Client: The target is the barstar (barnase inhibitor) domain-containing protein from Pectobacteriaceae.
Target sequence: MSLHFFQADGFTGLVNRYKSHGYVTISAYFNQAKNIYDVFDEIKASLPLDPPLYSLCNFDAFSDSLFGGLDSLGEHKICVFLVDLKNALKNDDENYSVILDILSDNVSYLKTEGRQVFFFIS
Starting antibody Fv, heavy chain (H:) then light chain (L:), each numbered sequentially: VH: EVQLVESGGGLVKPGGSLKLSCTASGFPIFRPAMSWVRQTPEKRLEWVAFIGRGGKRIYYPDTVKGRFTISRDNAENTLYLQMSSLKSEDTAIYYCARNRADTLAYWGLGTTLTVSS VL: DIQMTQSPSSLSASLGGRVTITCKASQDIINNVAWYQHKPGKGPRLLIHYSSRLQPGIPSRFSGSGSGRDYSFSISNLEPEDVATYYCLQLFLTLSFGAGTKLELK

Predicted complex (target, then binder):
């Protein structure tokens, strides 16, 4: 199980715990996001994407670039914290579910490349 | 290295059927979005099928909808285009292409379909 | 369906020269345009993506610009290897190509 839901007040404790176990940590903050386009702006700014994304909102492109970005880090143990993502998309269940599917698919894809990835979502 | 190799083209009579294959190497076929694009004798490029990541979204233009089916075989790492009710206007070189981010960055060399009496 | 109107259909220009090809979309496509070079016997080659972004490995003499509905592609310092057909592609909604521009050298 590689998608984990957490409360925002536990964020610092989780980050420190995983860092102490040798995980590289990456964080994106969605507290200012109000819709899917704002979420993609934060994704483009904060997540490793290879190649970069330029379109407003292309889920297939995001899935491909997230795989490339995480793989190119060259790390075996990675934690990605998506802070306030659930709240940002609280009125957009369909797109929220698509993002979760993409994250889950990428965990599986990266595992075949020898990379352990956890996504933490609040 | 990403490589795409199309095969299965040939000569078919109108109303006939044919299945094209595109074998991928350097990546698992199920991960990216994939497309079939054809070049007509008039040198026009036309999109004819799209399959999204994980096979979740499939689209066709109206010109082929109902006659063409895109699919993948993950075990064989192969993309397919099943074509039926073929018409002379389907004569073309057929390319498979892989998305990279927002574009079709990788293409095969193509396979030729001729539909003629 | 989004139509891409590409102009001109053919060009003839001298070595070292400069050419410009245009595509007009039937609606705003928000820079979701790519430009391809195609030579017989080969698959299309991506040159420019997202209106103006040069693909890695492509010489800087290729360039793209535009916004909204109106997009341009230019080649400067024309070389013999540039003899090809060039296509624009919109990727905003589904996929549609311009009709192509055949480039020849004098």
């Amino acid at each position: 199980m590689s998608l984990h839901f957490f409360q925002a007040d536990g964020f610092t404790g989780l980050v420190n715990r995983y860092k102490s176990h040798g995980y590289v940590t990456i964080s994106a903050y969605f507290n200012q996001a109000k819709n899917i386009y704002d979420v993609f702006d934060e994704i483009k700014a904060s997540l490793p994407l290879d190649p970069p994304l330029y379109s407003l909102c292309n889920f297939d492109a995001f899935s491909d670039s997230l795989f490339g970005g995480l793989d190119s880090l060259g790390e075996h143990k990675i934690c990605v914290f998506l802070v306030d993502l659930k709240n940002a998309l609280k009125n957009d269940d369909e797109n929220y579910s698509v993002i979760l599917d993409i994250l889950s698919d990428n965990v599986s894809y990266l595992k075949t490349e020898g990379r352990q990835v956890f996504f933490f979502i609040s | 290295e990403v490589q795409l190799v199309e095969s299965g083209g040939g000569l078919v009579k109108p109303g006939g059927s044919l299945k094209l294959s595109c074998t991928a190497s350097g990546f698992p076929i199920f991960r990216p979005a994939m497309s079939w694009v054809r070049q007509t004798p008039e040198k026009r490029l036309e999109w004819v099928a799209f399959i999204g990541r994980g096979g979740k979204r499939i689209y066709y233009p109206d010109t082929v909808k109902g006659r063409f089916t895109i699919s993948r075989d993950n075990a064989e790492n192969t993309l397919y285009l099943q074509m039926s009710s073929l018409k002379s206007e389907d004569t073309a070189i057929y390319y498979c292409a892989r998305n990279r981010a927002d574009t079709l960055a990788y293409w095969g060399l193509g396979t030729t379909l001729t539909v003629s009496s | 369906d989004i139509q891409m109107t590409q102009s001109p259909s053919s060009l003839s220009a001298s070595l070292g020269g400069r050419v410009t090809i245009t595509c007009k979309a039937s609606q705003d496509i928000i820079n979701n345009v790519a430009w391809y070079q195609h030579k017989p016997g080969k698959g299309p080659r991506l040159l420019i993506h997202y209106s103006s972004r040069l693909q890695p490995g492509i010489p800087s003499r290729f360039s793209g610009s535009g916004s909204g509905r109106d997009y341009s592609f230019s080649i400067s310092n024309l070389e013999p290897e540039d003899v090809a057909t060039y296509y624009c592609l919109q990727l905003f909604l589904t996929l549609s190509f311009g009709a192509g521009t055949k480039l020849e050298l004098k």
Nothing here has been tested in an assay; the structures and every effect on binding are a model's predictions.

Client: Take a variant with two substitutions, H:R31Y in CDR-H1 and L:Y50D in CDR-L2. In the parent, H:Arg31 lies against target Phe67 and Tyr109, while L:Tyr50 contacts target Tyr54 and hydrogen-bonds to its backbone. If both were made, would binding to the target suffer?

Consultant: Yes, binding is predicted to suffer, so the parent stays. The model places neither new side chain with confidence, so no replacement contacts can be read. Aspartate has no aromatic ring to offer Tyr54, which may contribute, but the pair doesn't show which substitution does the harm.

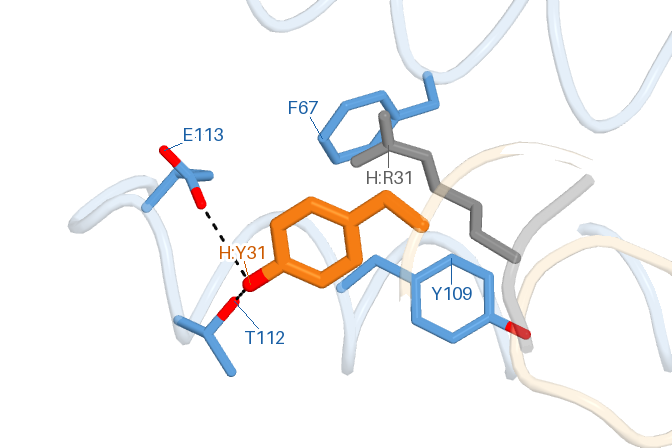
H:R31Y beside target Phe67, Tyr109, Thr112 and Glu113, with the old side chain in gray, the new one in orange and the target's residues in blue. Here and below, any dashes link polar atoms that lie close in one sampled model; the text counts only contacts that most of the models share.

Client: Next, CDR-H3. H:Ala101 sits against target Pro51, and its backbone hydrogen-bonds to target Asp64. A basic question, perhaps, but what does H:A101T do to affinity for the target?

Consultant: It reduces it, by prediction, and the parent is kept. The threonine has no reliable modelled position, so the fate of both contacts is unclear. Threonine is larger than alanine and polar, so a plausible inference is that this spot beside a proline has little room for it.

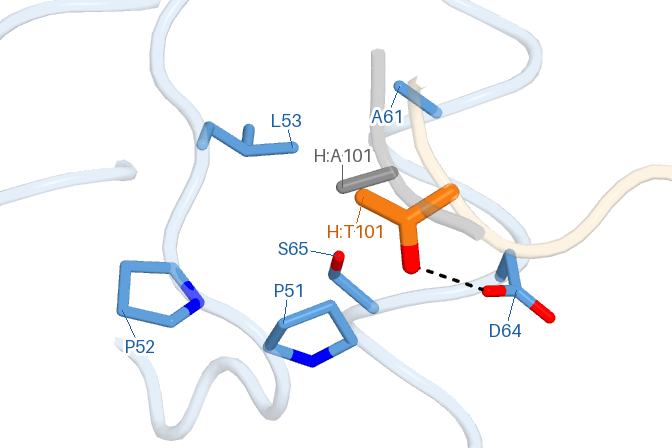
H:A101T near target Pro51, Pro52, Leu53, Ala61, Asp64 and Ser65.

Client: H:Arg53 in CDR-H2 has many partners on the target: salt bridges with Asp60 and Asp105, contact with Asp60, Ser63 and Ile102, and a backbone hydrogen bond to Asp60. Indicate whether H:R53K raises, lowers or preserves binding to the target.

Consultant: The prediction is that it lowers it; the parent is unchanged. Lysine keeps the positive charge, yet the model can't settle its pose. Arginine's larger, flatter charged group can serve several partners at once, and that is probably what lysine fails to match.

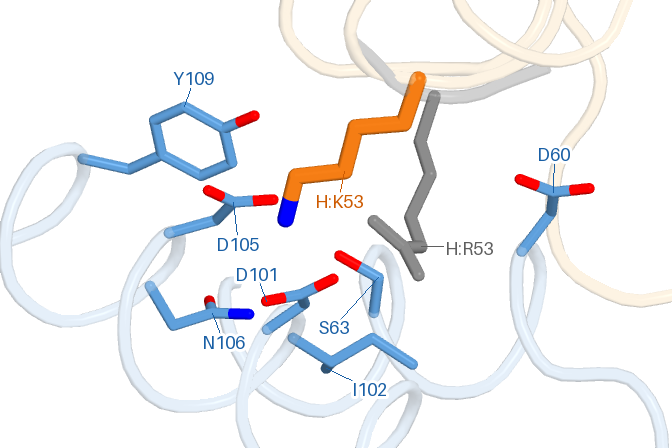
H:R53K, laid onto the parent's pose, near target Asp60, Ser63, Asp101, Ile102, Asp105, Asn106 and Tyr109.

Client: Back to L:Tyr50 in CDR-L2, which touches target Tyr54 and hydrogen-bonds to its backbone. Is L:Y50W an upgrade over the parent for binding?

Consultant: No, it's a sideways move in the predictions, so the parent remains. The tryptophan rests against target Tyr54 and Ser55, but the hydrogen bond to the Tyr54 backbone is no longer seen. Wider aromatic contact may roughly offset that loss.

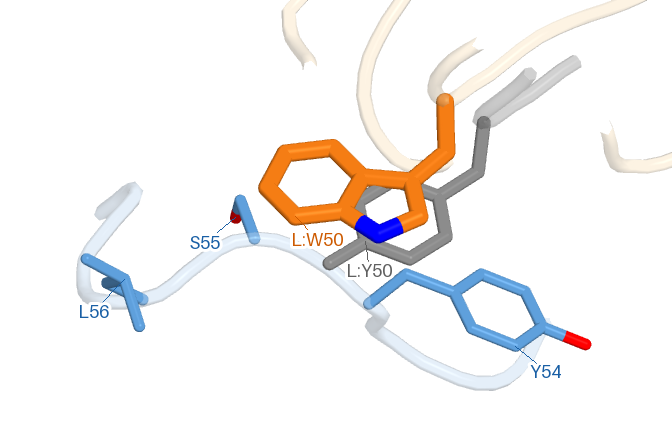
L:Y50W beside target Tyr54, Ser55 and Leu56.

Client: L:Asn32, in CDR-L1, makes only marginal contact with target Ser55. If L:N32M were made, would binding to the target suffer?

Consultant: No, binding is predicted to improve, and this variant becomes the new parent, carrying L:Met32 forward. The methionine lies firmly against Ser55. L:Tyr50 loses its hydrogen bond to the Tyr54 backbone, though it still touches Tyr54. The likely gain is a longer, nonpolar side chain filling space that asparagine leaves underused.

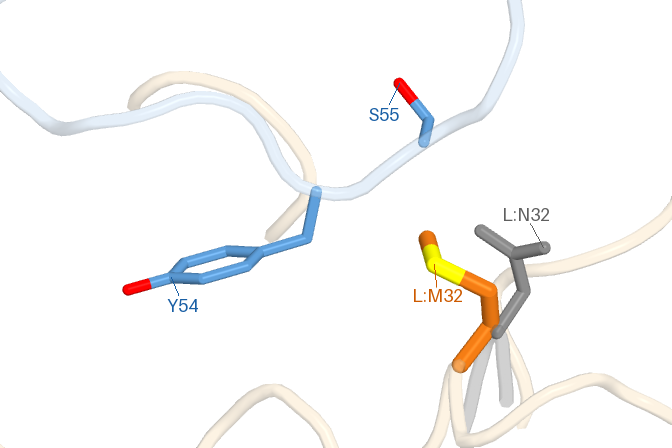
L:N32M beside target Tyr54 and Ser55.

Client: Now two heavy-chain substitutions together: H:F30A in CDR-H1 and H:D102T in CDR-H3. H:Phe30 covers target Tyr109; H:Asp102 hydrogen-bonds to the backbone of target Tyr54 and Ser55, and to Ser55 itself. What does the pair do to affinity for the target?

Consultant: It reduces it sharply, according to the model, and the parent stands. Neither new residue has a trustworthy pose. Alanine gives up an aromatic ring and threonine gives up a negative charge, so either loss could matter. Made together, they can't be ranked against each other.

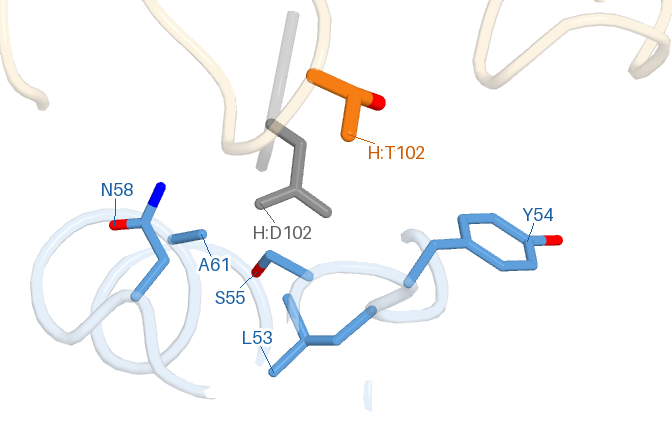
H:D102T, laid onto the parent's pose, near target Leu53, Tyr54, Ser55, Asn58 and Ala61.

Client: H:Ala33 in CDR-H1 is a small residue resting against target Asp60. Indicate whether H:A33Y raises, lowers or preserves binding to the target.

Consultant: It lowers it, and the predicted loss is large; the parent is retained. The tyrosine can't be placed with confidence. Size is the likeliest problem: a bulky ring replaces a single methyl group at a spot already close to the target.

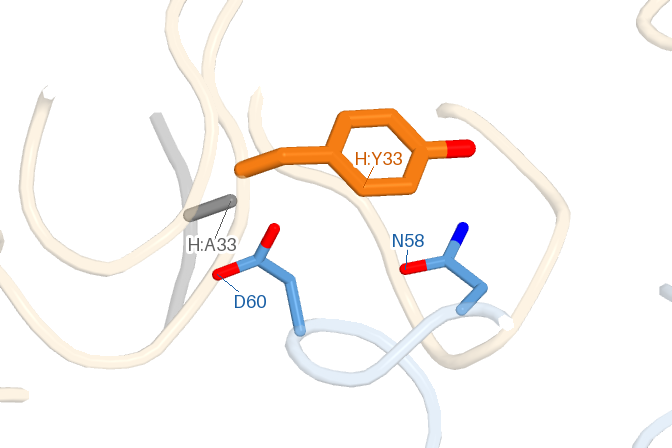
H:A33Y near target Asn58 and Asp60.

Client: H:R31Y again, this time alone and on the parent with L:Met32. H:Arg31 still touches target Phe67 and Tyr109. Is it an upgrade over the parent for binding?

Consultant: No, it's a downgrade by prediction, and H:Arg31 stays. Tyrosine at this position again lacks a dependable pose. Since it could in principle also stack against aromatic residues, the contacts don't fully explain the loss; the missing positive charge may play a part.

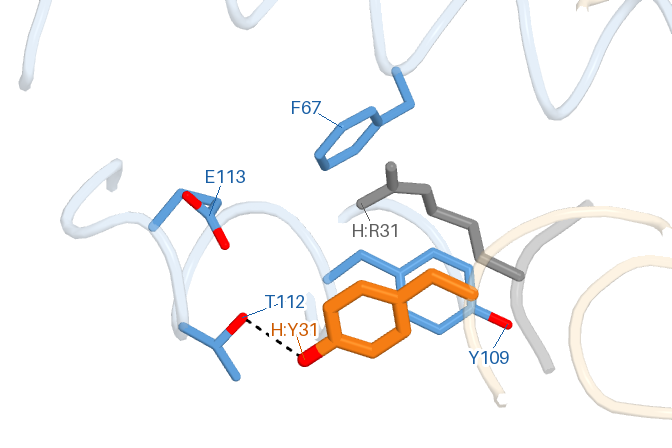
H:R31Y, made alone, near target Phe67, Tyr109, Thr112 and Glu113.

Client: Consider H:G52N in CDR-H2 with L:Y50R in CDR-L2. H:Gly52 only grazes target Asp60, and L:Tyr50 now contacts Tyr54 without the hydrogen bond. If both were made, would binding to the target suffer?

Consultant: Yes, and badly, in the model's estimate, so the parent is unchanged. Neither new side chain is confidently positioned. Arginine removes the aromatic ring facing Tyr54, and asparagine adds bulk where glycine had none. The blame can't be divided between them.

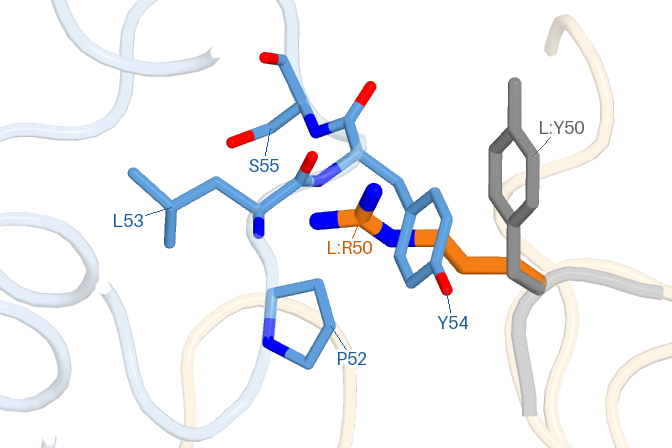
L:Y50R, laid onto the parent's pose, near target Pro52, Leu53, Tyr54 and Ser55.

Client: Another pair: H:F50Y in CDR-H2 and L:M32F in CDR-L1. H:Phe50 just reaches target Asp60, while L:Met32 lies against Ser55. What does this variant do to affinity for the target?

Consultant: It's predicted to reduce it, and L:Met32 remains in the parent. Yet the new contacts look favorable: H:Tyr50 hydrogen-bonds to Asp60, and L:Phe32 touches both Tyr54 and Ser55. The visible contacts therefore don't explain the result, and neither substitution can be singled out.

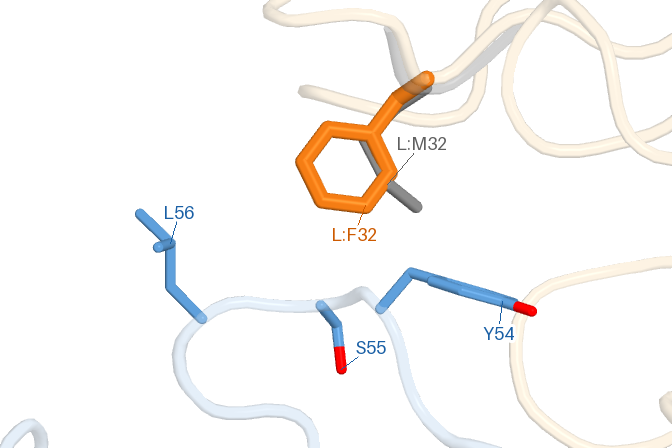
L:M32F beside target Tyr54, Ser55 and Leu56.

Client: H:Arg98 in CDR-H3 forms a salt bridge with target Asp64. Indicate whether H:R98Y raises, lowers or preserves binding to the target.

Consultant: It lowers it, by a wide predicted margin, so the parent keeps H:Arg98. No reliable pose emerges for the tyrosine. The probable reason is simple: tyrosine is uncharged and can't replace a salt bridge to an aspartate.

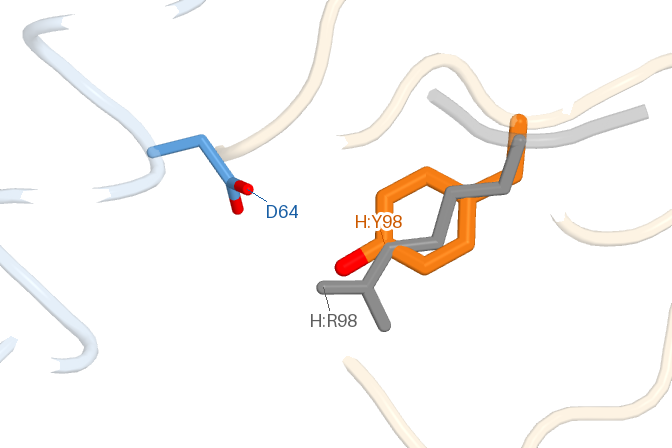
H:R98Y beside target Asp64.

Client: H:Gly52, which makes slight contact with target Asp60, could also become an acid. Is H:G52D, made alone, an upgrade over the parent for binding?

Consultant: No, the model calls it a downgrade, and the parent holds. H:Asp52 sits near Asp60, putting two negative charges close together, which likely repel. Nearby, H:Arg53 loses its contact with Asp60 and Ile102 and its salt bridge with Asp105.

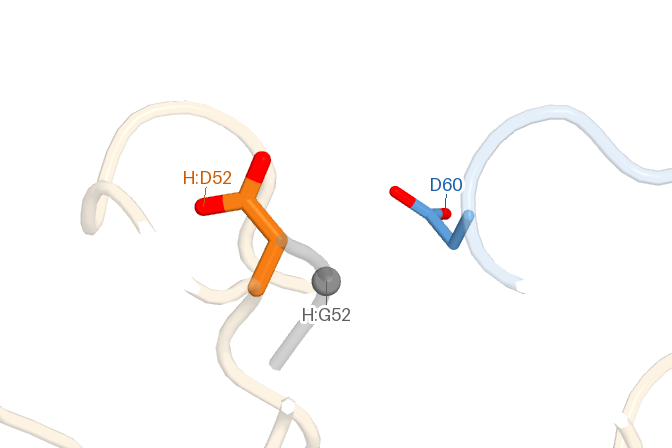
H:G52D beside target Asp60.

Client: Two CDR-H3 substitutions now, H:R98K and H:A101F. H:Arg98 bridges to target Asp64; H:Ala101 touches Pro51 and hydrogen-bonds to Asp64 through its backbone. If both were made, would binding to the target suffer?

Consultant: Yes, the predicted loss is large, and the parent stays. Both new residues lack a confident placement. Phenylalanine is far bulkier than alanine, which may be costly here. Lysine keeps the charge, so its share of the damage is uncertain.

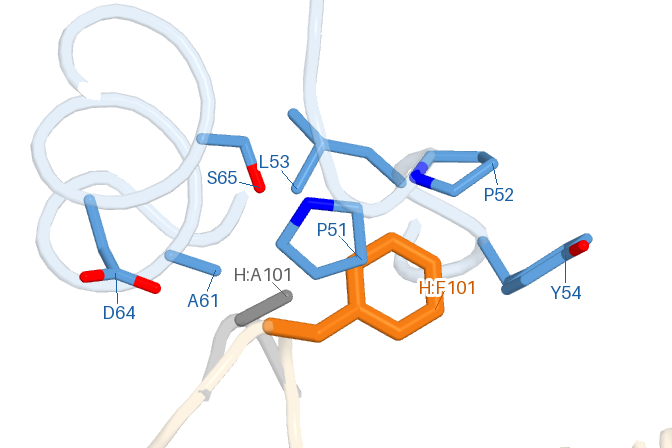
H:A101F, laid onto the parent's pose, near target Pro51, Pro52, Leu53, Tyr54, Ala61, Asp64 and Ser65.

Client: What does H:G52A in CDR-H2, combined with L:R53K in CDR-L2, do to affinity for the target? H:Gly52 has its slight contact with Asp60, and L:Arg53 rests on Tyr54.

Consultant: It reduces it, the model predicts, so neither is adopted. At the two positions little changes: H:Ala52 still only skims Asp60, and L:Lys53 still touches Tyr54. Around them, H:Arg31 trades Tyr109 for a salt bridge with Glu113, H:Ala33 loses Asp60, and H:Arg53 loses its backbone hydrogen bond to Asp60 while gaining contact with Ser63. H:Phe50 gains contact with Asp60. With gains and losses mixed, the cause stays open.

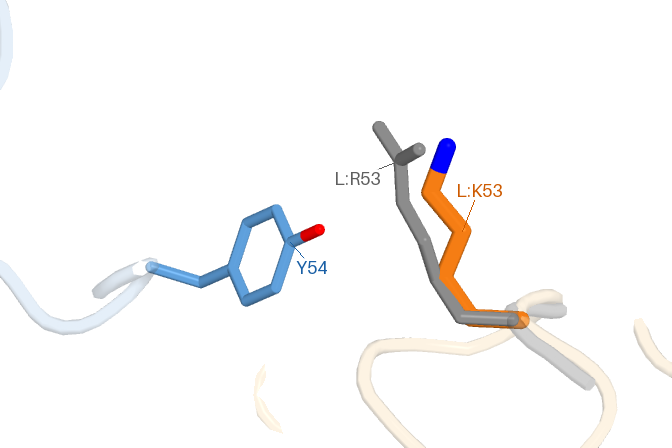
L:R53K beside target Tyr54.

Client: Next, H:A101G in CDR-H3 together with L:N31K in CDR-L1. H:Ala101 has its contact with Pro51 and backbone hydrogen bond to Asp64; L:Asn31 has no lasting contact with the target. Indicate whether the pair raises, lowers or preserves binding to the target.

Consultant: It raises it, and by a large predicted margin. The variant becomes the parent, carrying H:Gly101 and L:Lys31 forward alongside L:Met32. H:Gly101 keeps the backbone hydrogen bond to Asp64 but gives up Pro51, while neighboring H:Asp102 gains contact with Leu53. L:Lys31 still has no lasting partner. These modest changes don't account for the size of the gain, nor show which substitution earns it.

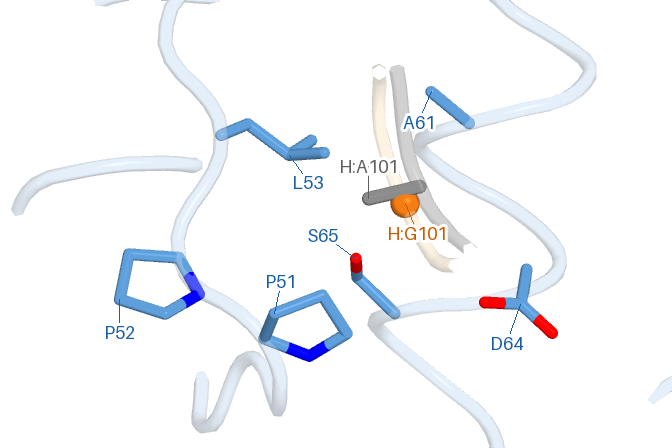
H:A101G near target Pro51, Pro52, Leu53, Ala61, Asp64 and Ser65.

Client: H:Gly54 in CDR-H2 has no stable contact with the target. Is H:G54N an upgrade over the parent for binding?

Consultant: No, it's a predicted downgrade, and H:Gly54 stays. H:Asn54 makes no stable contact either, but its surroundings shift. H:Arg57 gains a salt bridge with Asp60, while H:Arg53 loses contact with Asp60, H:Lys56 its salt bridge with Asp101, and H:Asp102 its contact with Leu53. The harm is probably indirect, through those neighbors.

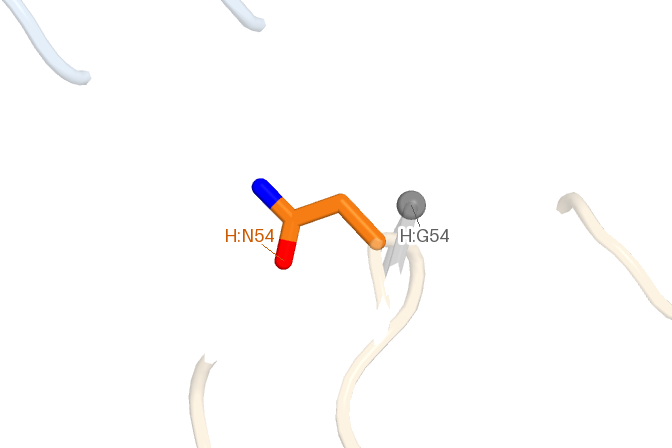
H:G54N in CDR-H2, with no target residue close enough to be drawn.

Client: Which design is the overall best?

Consultant: The parent with L:N32M, H:A101G and L:N31K, predicted to bind far better than the start. Whether it really binds is unknown.
Final design, heavy chain then light chain: VH: EVQLVESGGGLVKPGGSLKLSCTASGFPIFRPAMSWVRQTPEKRLEWVAFIGRGGKRIYYPDTVKGRFTISRDNAENTLYLQMSSLKSEDTAIYYCARNRGDTLAYWGLGTTLTVSS VL: DIQMTQSPSSLSASLGGRVTITCKASQDIIKMVAWYQHKPGKGPRLLIHYSSRLQPGIPSRFSGSGSGRDYSFSISNLEPEDVATYYCLQLFLTLSFGAGTKLELK

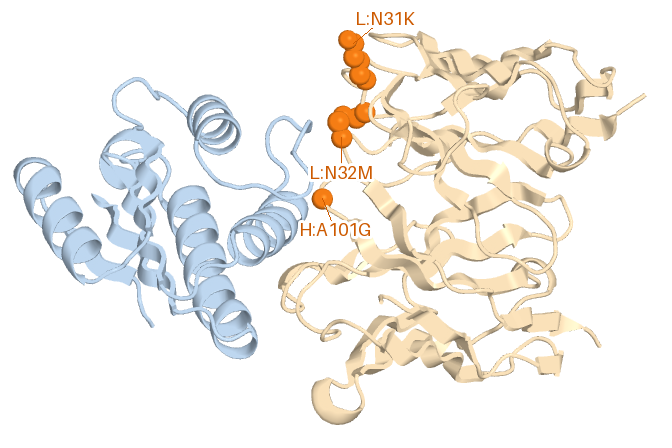
The whole final complex, with the target in pale blue, the binder in pale orange and the side chains that differ from the start as orange spheres.

Client: What does this target want from a binder?

Consultant: The predictions favor positive charge on the heavy chain, facing the target's acidic patch of Asp60, Asp64, Asp101 and Asp105. H:Arg53 and H:Arg98 are central. Lysine is a poor stand-in at 53; at 98 it was tried only alongside H:A101F, so that case is less certain. H:Lys56 also serves this patch, and H:Arg31 is best kept.

Small residues are favored where the heavy chain runs close: alanine at H:33 and glycine at H:52 and H:54. At H:101, threonine fares worse, phenylalanine fails in a pair and glycine succeeds in a pair, which points toward small without proving it. An acid at H:52 is best avoided.

Around Tyr54 and Ser55, H:Asp102 supplies hydrogen bonds and looks worth keeping, though it was only tested together with H:Phe30. On the light chain, position 50 appears to want an aromatic: tyrosine and tryptophan are predicted equal, while aspartate and arginine appear only in losing pairs. Position 32 favors methionine over asparagine. L:Lys31 belongs to the best design, but its own contribution remains unknown.